Client: The target is a DUF3310 domain-containing protein from Veillonella caviae: MSDAVNHPSHYNQGAIEVIDFIEDRGFNFNVGNAVKYICRAPYKGKYVEDLQKAVFYLKRQRELNSKKKHKIGHLDVYDFAKHLPERLRIVIFIIDDISITNKIGRYYDMAIENLQEEIKIVQEDK

The starting binder is a nanobody, numbered sequentially along its chain: QVQLQESGGGLVQPGGSLRLSCTASESISGWLSIGWYRQISGKERELVARIRIESGIEDYSDSVKGRFTITRDNTKNTVYLQMNSLKRGDTAVYYCNALERRGSVYHEIWGQGTQVTVSS

Predicted structure:
Amino acid sequence: MSDAVNHPSHYNQGAIEVIDFIEDRGFNFNVGNAVKYICRAPYKGKYVEDLQKAVFYLKRQRELNSKKKHKIGHLDVYDFAKHLPERLRIVIFIIDDISITNKIGRYYDMAIENLQEEIKIVQEDK
Amino acid sequence: QVQLQESGGGLVQPGGSLRLSCTASESISGWLSIGWYRQISGKERELVARIRIESGIEDYSDSVKGRFTITRDNTKNTVYLQMNSLKRGDTAVYYCNALERRGSVYHEIWGQGTQVTVSS
């Protein structure tokens, strides 16, 4: 089995793989895809497109108005996200706090707002 | 702009104690988190302890759990790190870190760091 299938090197620069964090937190389809696109954006050459996909999935999740918290896992969120650009790392922290906040909808809004600010900054710097 | 001012580092013998403080230059109300990271020489920066502001939940790395305690003084925009039972492996530069709210988004800010040396 090649390492590219089990341990893709281009976005697994840290100790914790994206799939392991998704499973550890029990993220659903929408949140799992959002986290996937956030984590791959710096490495896949389609930075803005990947962040826009993450926003799409977070908006879909927000529209559900679910009050379900994420599973409290064992993997450390800083160790997972520490190699991401600052605003993407902050978005991961916001998403992770949904496991403990009672303001679930507000936290999805916060994650979306921070991603949209990053997209705006990158597009203005072109 | 917003600054984090650290104090309390120094030289201490194994088994000893130190208390670090970190004061924010503005109210930390509405911030996402504030806490402490450290960089052991030759290693990447790692979490020591942090408080998630909205919930009050404290996170500790496994290496310090039971020995270090983070506390918050809401009246002074200050967090403290009480470090007990210090070991040579705790020797590091300790940085205050916060996720500061700026309008609708957040920014990460760091203190300048304070050296803690555990040596006999």

Consultant: All structures and binding outcomes here are computational predictions, and none has been measured.

Client: The first trial changes the binder's Ser104 to Thr and Glu108 to Pro, both in CDR3. What happens?

Consultant: Predicted affinity decreases sharply. Thr104 rests against target Glu113, but Pro108 gives up a salt bridge to target Arg89 and a backbone hydrogen bond to target Glu86. Proline has neither a charge nor a backbone NH, making it the likelier culprit.

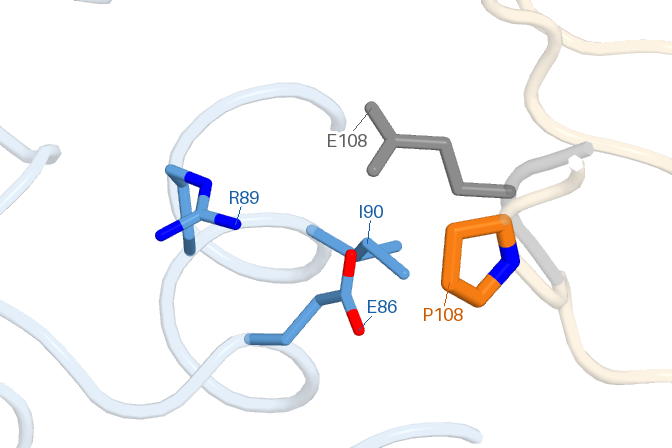
Glu108 to Pro near target Glu86 and Arg89, with the old side chain gray, the new one orange and target residues blue. The close-ups each come from a single predicted structure, whose polar contacts are dashed; the description keeps to bonds found in a majority of the models.

Client: What about Leu32 to Ala in CDR1, Glu54 to Tyr in CDR2 and Val105 to Thr?

Consultant: The modelled interface deteriorates badly, and the binder cannot be placed reliably. Originally, Leu32 touches target Ile94 and Tyr107, Glu54 hydrogen-bonds to target Thr101 and Tyr107, and Val105 lies against target Asn114 and Glu117. Which change matters is unclear.

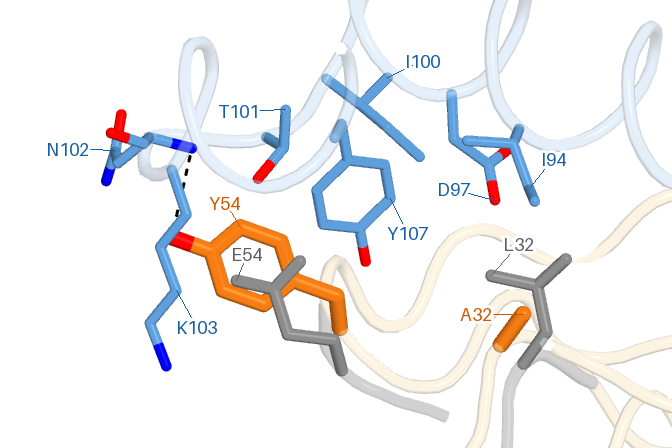
Glu54 to Tyr and Leu32 to Ala near target Ile94, Thr101 and Tyr107.

Client: And Leu32 to Tyr with CDR3's Tyr106 to Asn?

Consultant: These are expected to reduce affinity greatly. Tyr32 adds hydrogen bonds to target Phe93 and Asp97, but Asn106 loses the ring's packing against target Ile94 and Met110. Binder Arg52 also loses its salt bridge to target Asp96. New polar contacts may not repay the lost hydrophobic cover.

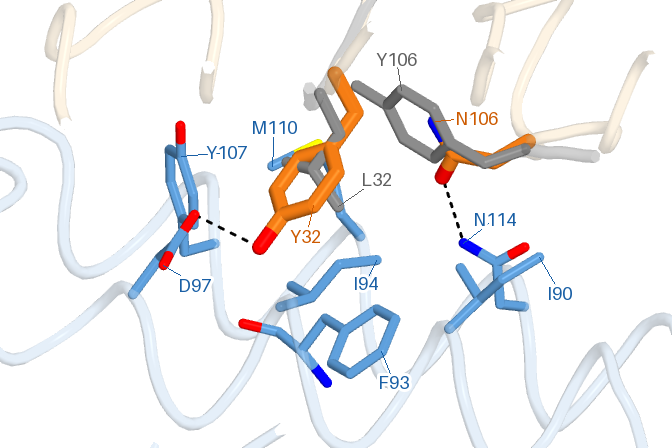
Tyr106 to Asn and Leu32 to Tyr near target Phe93, Ile94, Asp97 and Met110.

Client: Next, Tyr106 to Phe and Glu108 to His?

Consultant: That pair comes out far behind in the prediction. Phe106 retains tyrosine's contacts, whereas His108 loses the bonds to target Arg89 and Glu86, so I suspect position 108. The starting sequence remains the working design.

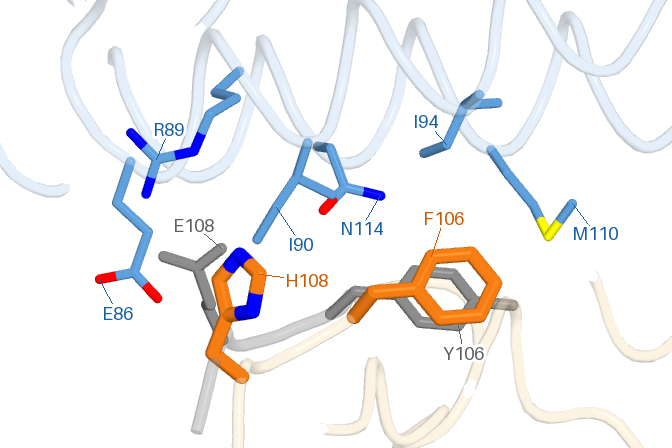
Tyr106 to Phe and Glu108 to His near target Glu86, Arg89 and Ile94.

Client: How about Glu54 to Asp, Ile57 to Tyr and His107 to Tyr?

Consultant: Predicted affinity increases, and all three enter the working design. In CDR2, the shorter Asp54 keeps its hydrogen bonds and gains a salt bridge to target Lys103, while Tyr57 takes over contact with target Ile100. In CDR3, binder Tyr107 settles against target Arg87, which histidine only grazed. The credit cannot be divided.

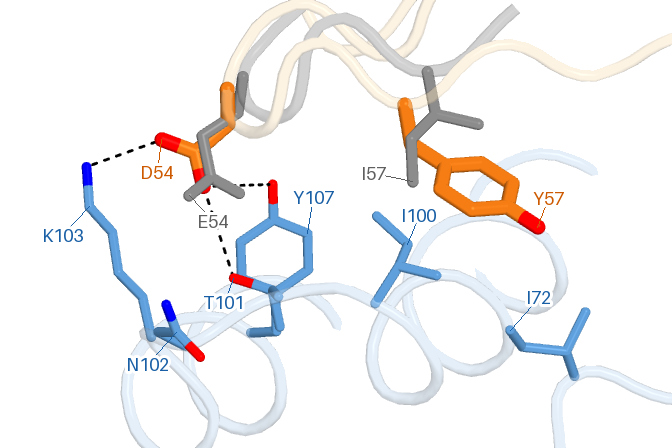
Glu54 to Asp and Ile57 to Tyr near target Ile100, Thr101 and Lys103.

Client: What does Ser33 to Gln do in CDR1?

Consultant: It is expected to enhance affinity and is carried forward. Serine had no consistent target contact, and glutamine only brushes target Phe93. However, binder Arg50 gains a salt bridge to target Asp76, so the benefit may be indirect.

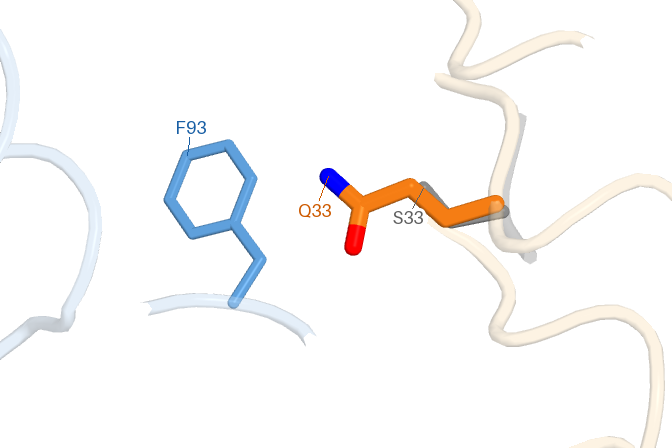
Ser33 to Gln near target Phe93.

Client: Then Leu99 to Ile in CDR3, with Glu108 to Pro?

Consultant: The combination is predicted to destabilize the complex. Ile99 covers target Ile90 and Phe93 as leucine did. Pro108 reaches target Ile90 but again forfeits the bonds to Arg89 and Glu86, a plausible cause. Binder Arg50's new salt bridge disappears too.

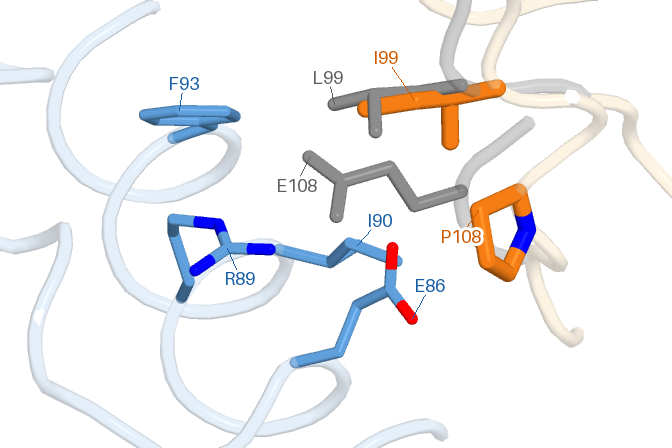
Glu108 to Pro and Leu99 to Ile near target Glu86, Arg89, Ile90 and Phe93.

Client: And Tyr106 to Phe alone?

Consultant: Predicted affinity holds steady, so tyrosine stays. Phenylalanine slips off target Ile90 but keeps the packing on Ile94 and Met110 and the backbone bonds to Arg87 and Asn114. The hydroxyl looks dispensable, which points to His108 in the earlier pairing.

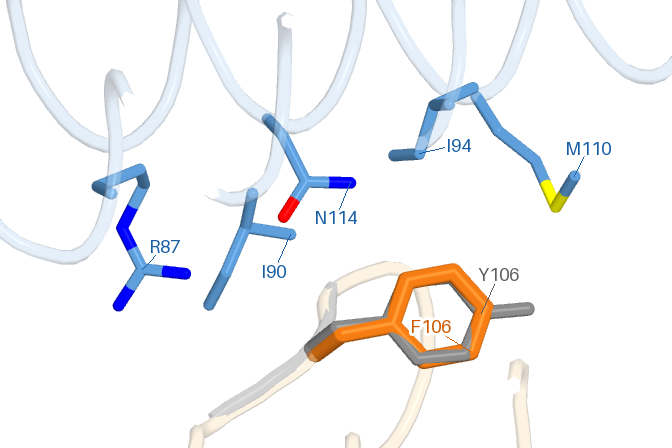
Tyr106 to Phe near target Ile90, Ile94 and Met110.

Client: Ser104 to Thr by itself?

Consultant: It comes out level in the prediction and is not kept. Serine skims target Glu113 and Asn114, while threonine makes a backbone hydrogen bond to Asn114. This tolerance further implicates Pro108 in the first trial.

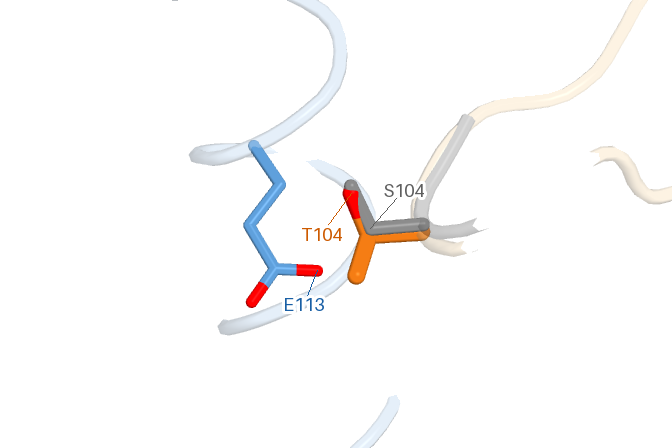
Ser104 to Thr near target Glu113.

Client: What about the binder's Tyr107 to Phe?

Consultant: The modelled interface is about as good, and the working design stands. The ring still lies against target Arg87, and the hydrogen bond lost with the hydroxyl apparently contributes little.

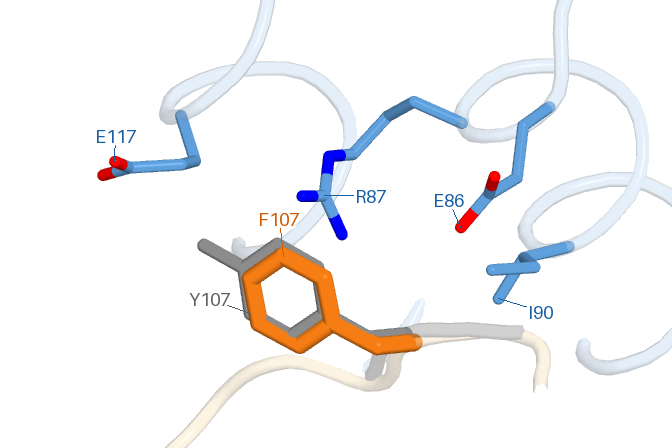
Binder Tyr107 to Phe near target Arg87.

Client: Suppose the binder takes Leu99 to Asn, Tyr106 to Phe and Tyr107 to Glu?

Consultant: Predicted affinity hardly moves, so none is adopted. Phe106 preserves its contacts, but Asn99 largely withdraws from target Ile90 and Phe93, and Glu107 leaves target Arg87. New contacts may compensate, including binder Leu32 with target Phe93 and framework Leu47 with target Asp76.

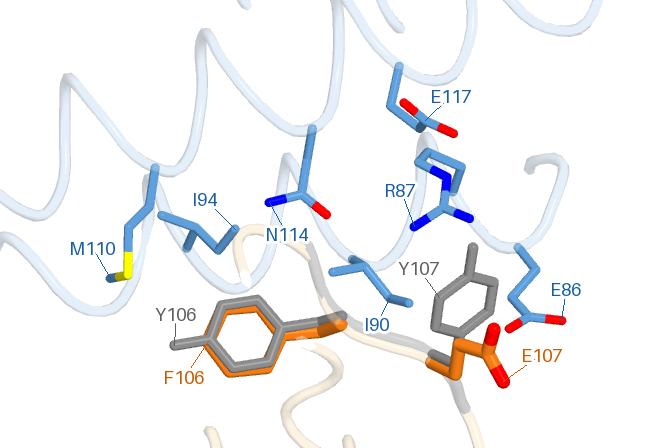
Binder Tyr106 to Phe and Tyr107 to Glu near target Arg87, Ile90 and Ile94.

Client: And Leu99 to Ile with Val105 to Leu?

Consultant: Together they are predicted to stabilize the complex, and both join the working design. Their target partners stay the same: Ile90 and Phe93 for Ile99, Asn114 and Glu117 for Leu105. Elsewhere, binder Leu32 reaches target Phe93, Tyr57 reaches target Ile72, and Arg52 regains a salt bridge to target Asp96. The reshaped side chains may seat the binder better, though neither is tested alone.

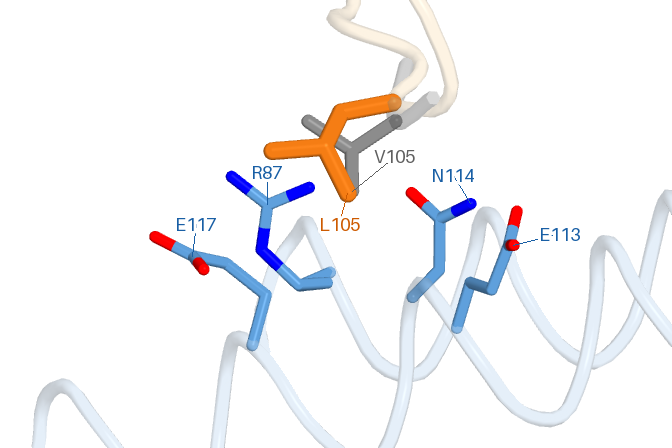
Val105 to Leu near target Asn114 and Glu117.

Client: In CDR2, how do Ser55 to Lys and Tyr57 to Trp fare?

Consultant: They come out even in the prediction and are left out. Both still touch target Ile100, and Trp57 keeps target Ile72. The added charge and bulk find no new partner.

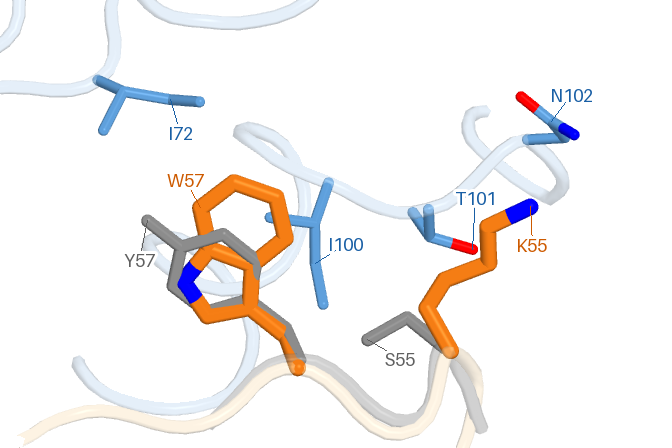
Tyr57 to Trp and Ser55 to Lys near target Ile72 and Ile100.

Client: Tyr57 to Trp on its own?

Consultant: Expected affinity is much the same, and tyrosine remains. Either ring spans target Ile72 and Ile100, suggesting that the smaller one already covers this hydrophobic patch adequately.

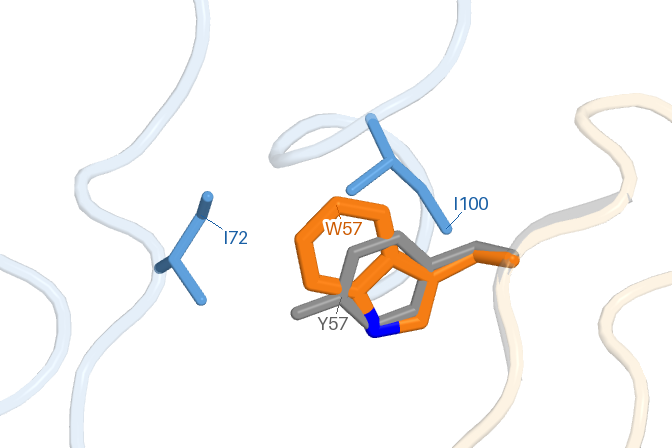
Tyr57 to Trp near target Ile72 and Ile100.

Client: What if Asp54 goes back to Glu?

Consultant: The modelled interface neither improves nor deteriorates, so aspartate stays. Glutamate keeps the hydrogen bond to target Thr101 but loses the salt bridge to Lys103. That bridge therefore may not explain the earlier three-substitution gain.

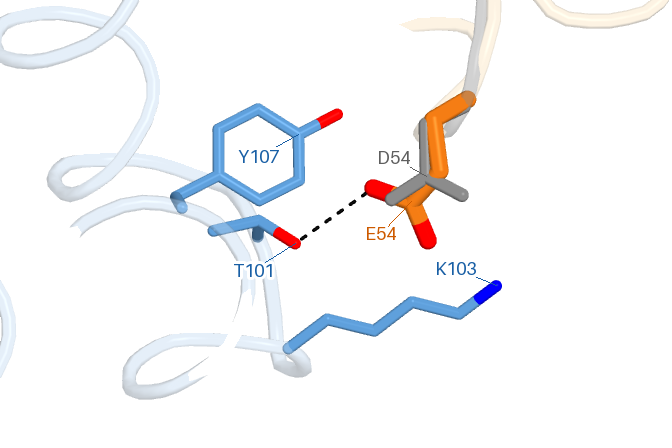
Asp54 to Glu near target Thr101 and Lys103.

Client: And Asp54 to Val?

Consultant: Predicted affinity is again essentially unchanged, as is the working design. Valine loses both polar bonds and only grazes target Lys103 and Tyr107. Those bonds may barely repay the cost of shedding water.

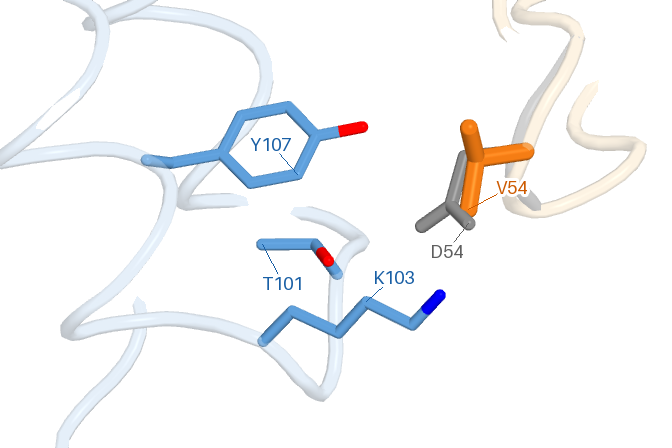
Asp54 to Val near target Thr101, Lys103 and Tyr107.

Client: What about Asp54 to Gln, Leu105 to Ala and Glu108 to Phe?

Consultant: Predicted affinity decreases steeply. Gln54 loses the bonds that valine lost harmlessly, while Ala105 pulls away from target Glu117 and scarcely reaches Asn114. Phe108 keeps the backbone bond to target Glu86 but cannot form the Arg89 salt bridge. Binder Ser104 and Tyr106 each lose a backbone bond too, so the damage probably centres on CDR3.

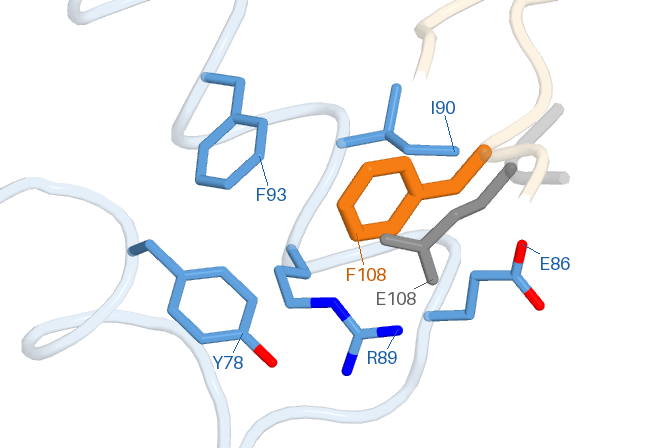
Glu108 to Phe near target Glu86, Arg89 and Ile90.

Client: Which design is best overall?

Consultant: The working design, carrying Gln33, Asp54, Tyr57, Ile99, Leu105 and Tyr107, comes out far ahead of the start, with a confidently predicted interface: QVQLQESGGGLVQPGGSLRLSCTASESISGWLQIGWYRQISGKERELVARIRIDSGYEDYSDSVKGRFTITRDNTKNTVYLQMNSLKRGDTAVYYCNAIERRGSLYYEIWGQGTQVTVSS

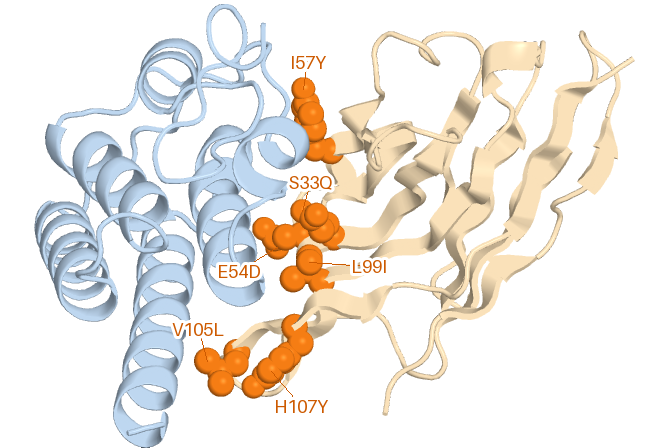
The final complex, with the target pale blue, the binder pale orange and side chains differing from the start as orange spheres.

Client: So what does this target want from a binder?

Consultant: The predictions favor hydrophobic cover of the target's helical surface around Ile90, Phe93, Ile94 and Met110, supplied by binder Leu32, Ile99 and an aromatic ring at 106. They also favor Gln33 and, as parts of combinations, Leu105 and aromatic residues at 57 and 107.

Charge pairs surround that patch: binder Glu108 with target Arg89, Arg52 with Asp96 and Asp97, Arg50 with Asp76, and Glu44 with Lys82. Of these, only Glu108 is substituted. Every design lacking it is predicted to bind more weakly, although it always changes alongside other residues.

Binder positions 54, 55 and 104 tolerate some variation. The predictions argue against removing the acid at 108 and, less certainly, against replacing Leu32, putting a small polar residue at 106 or shrinking 105.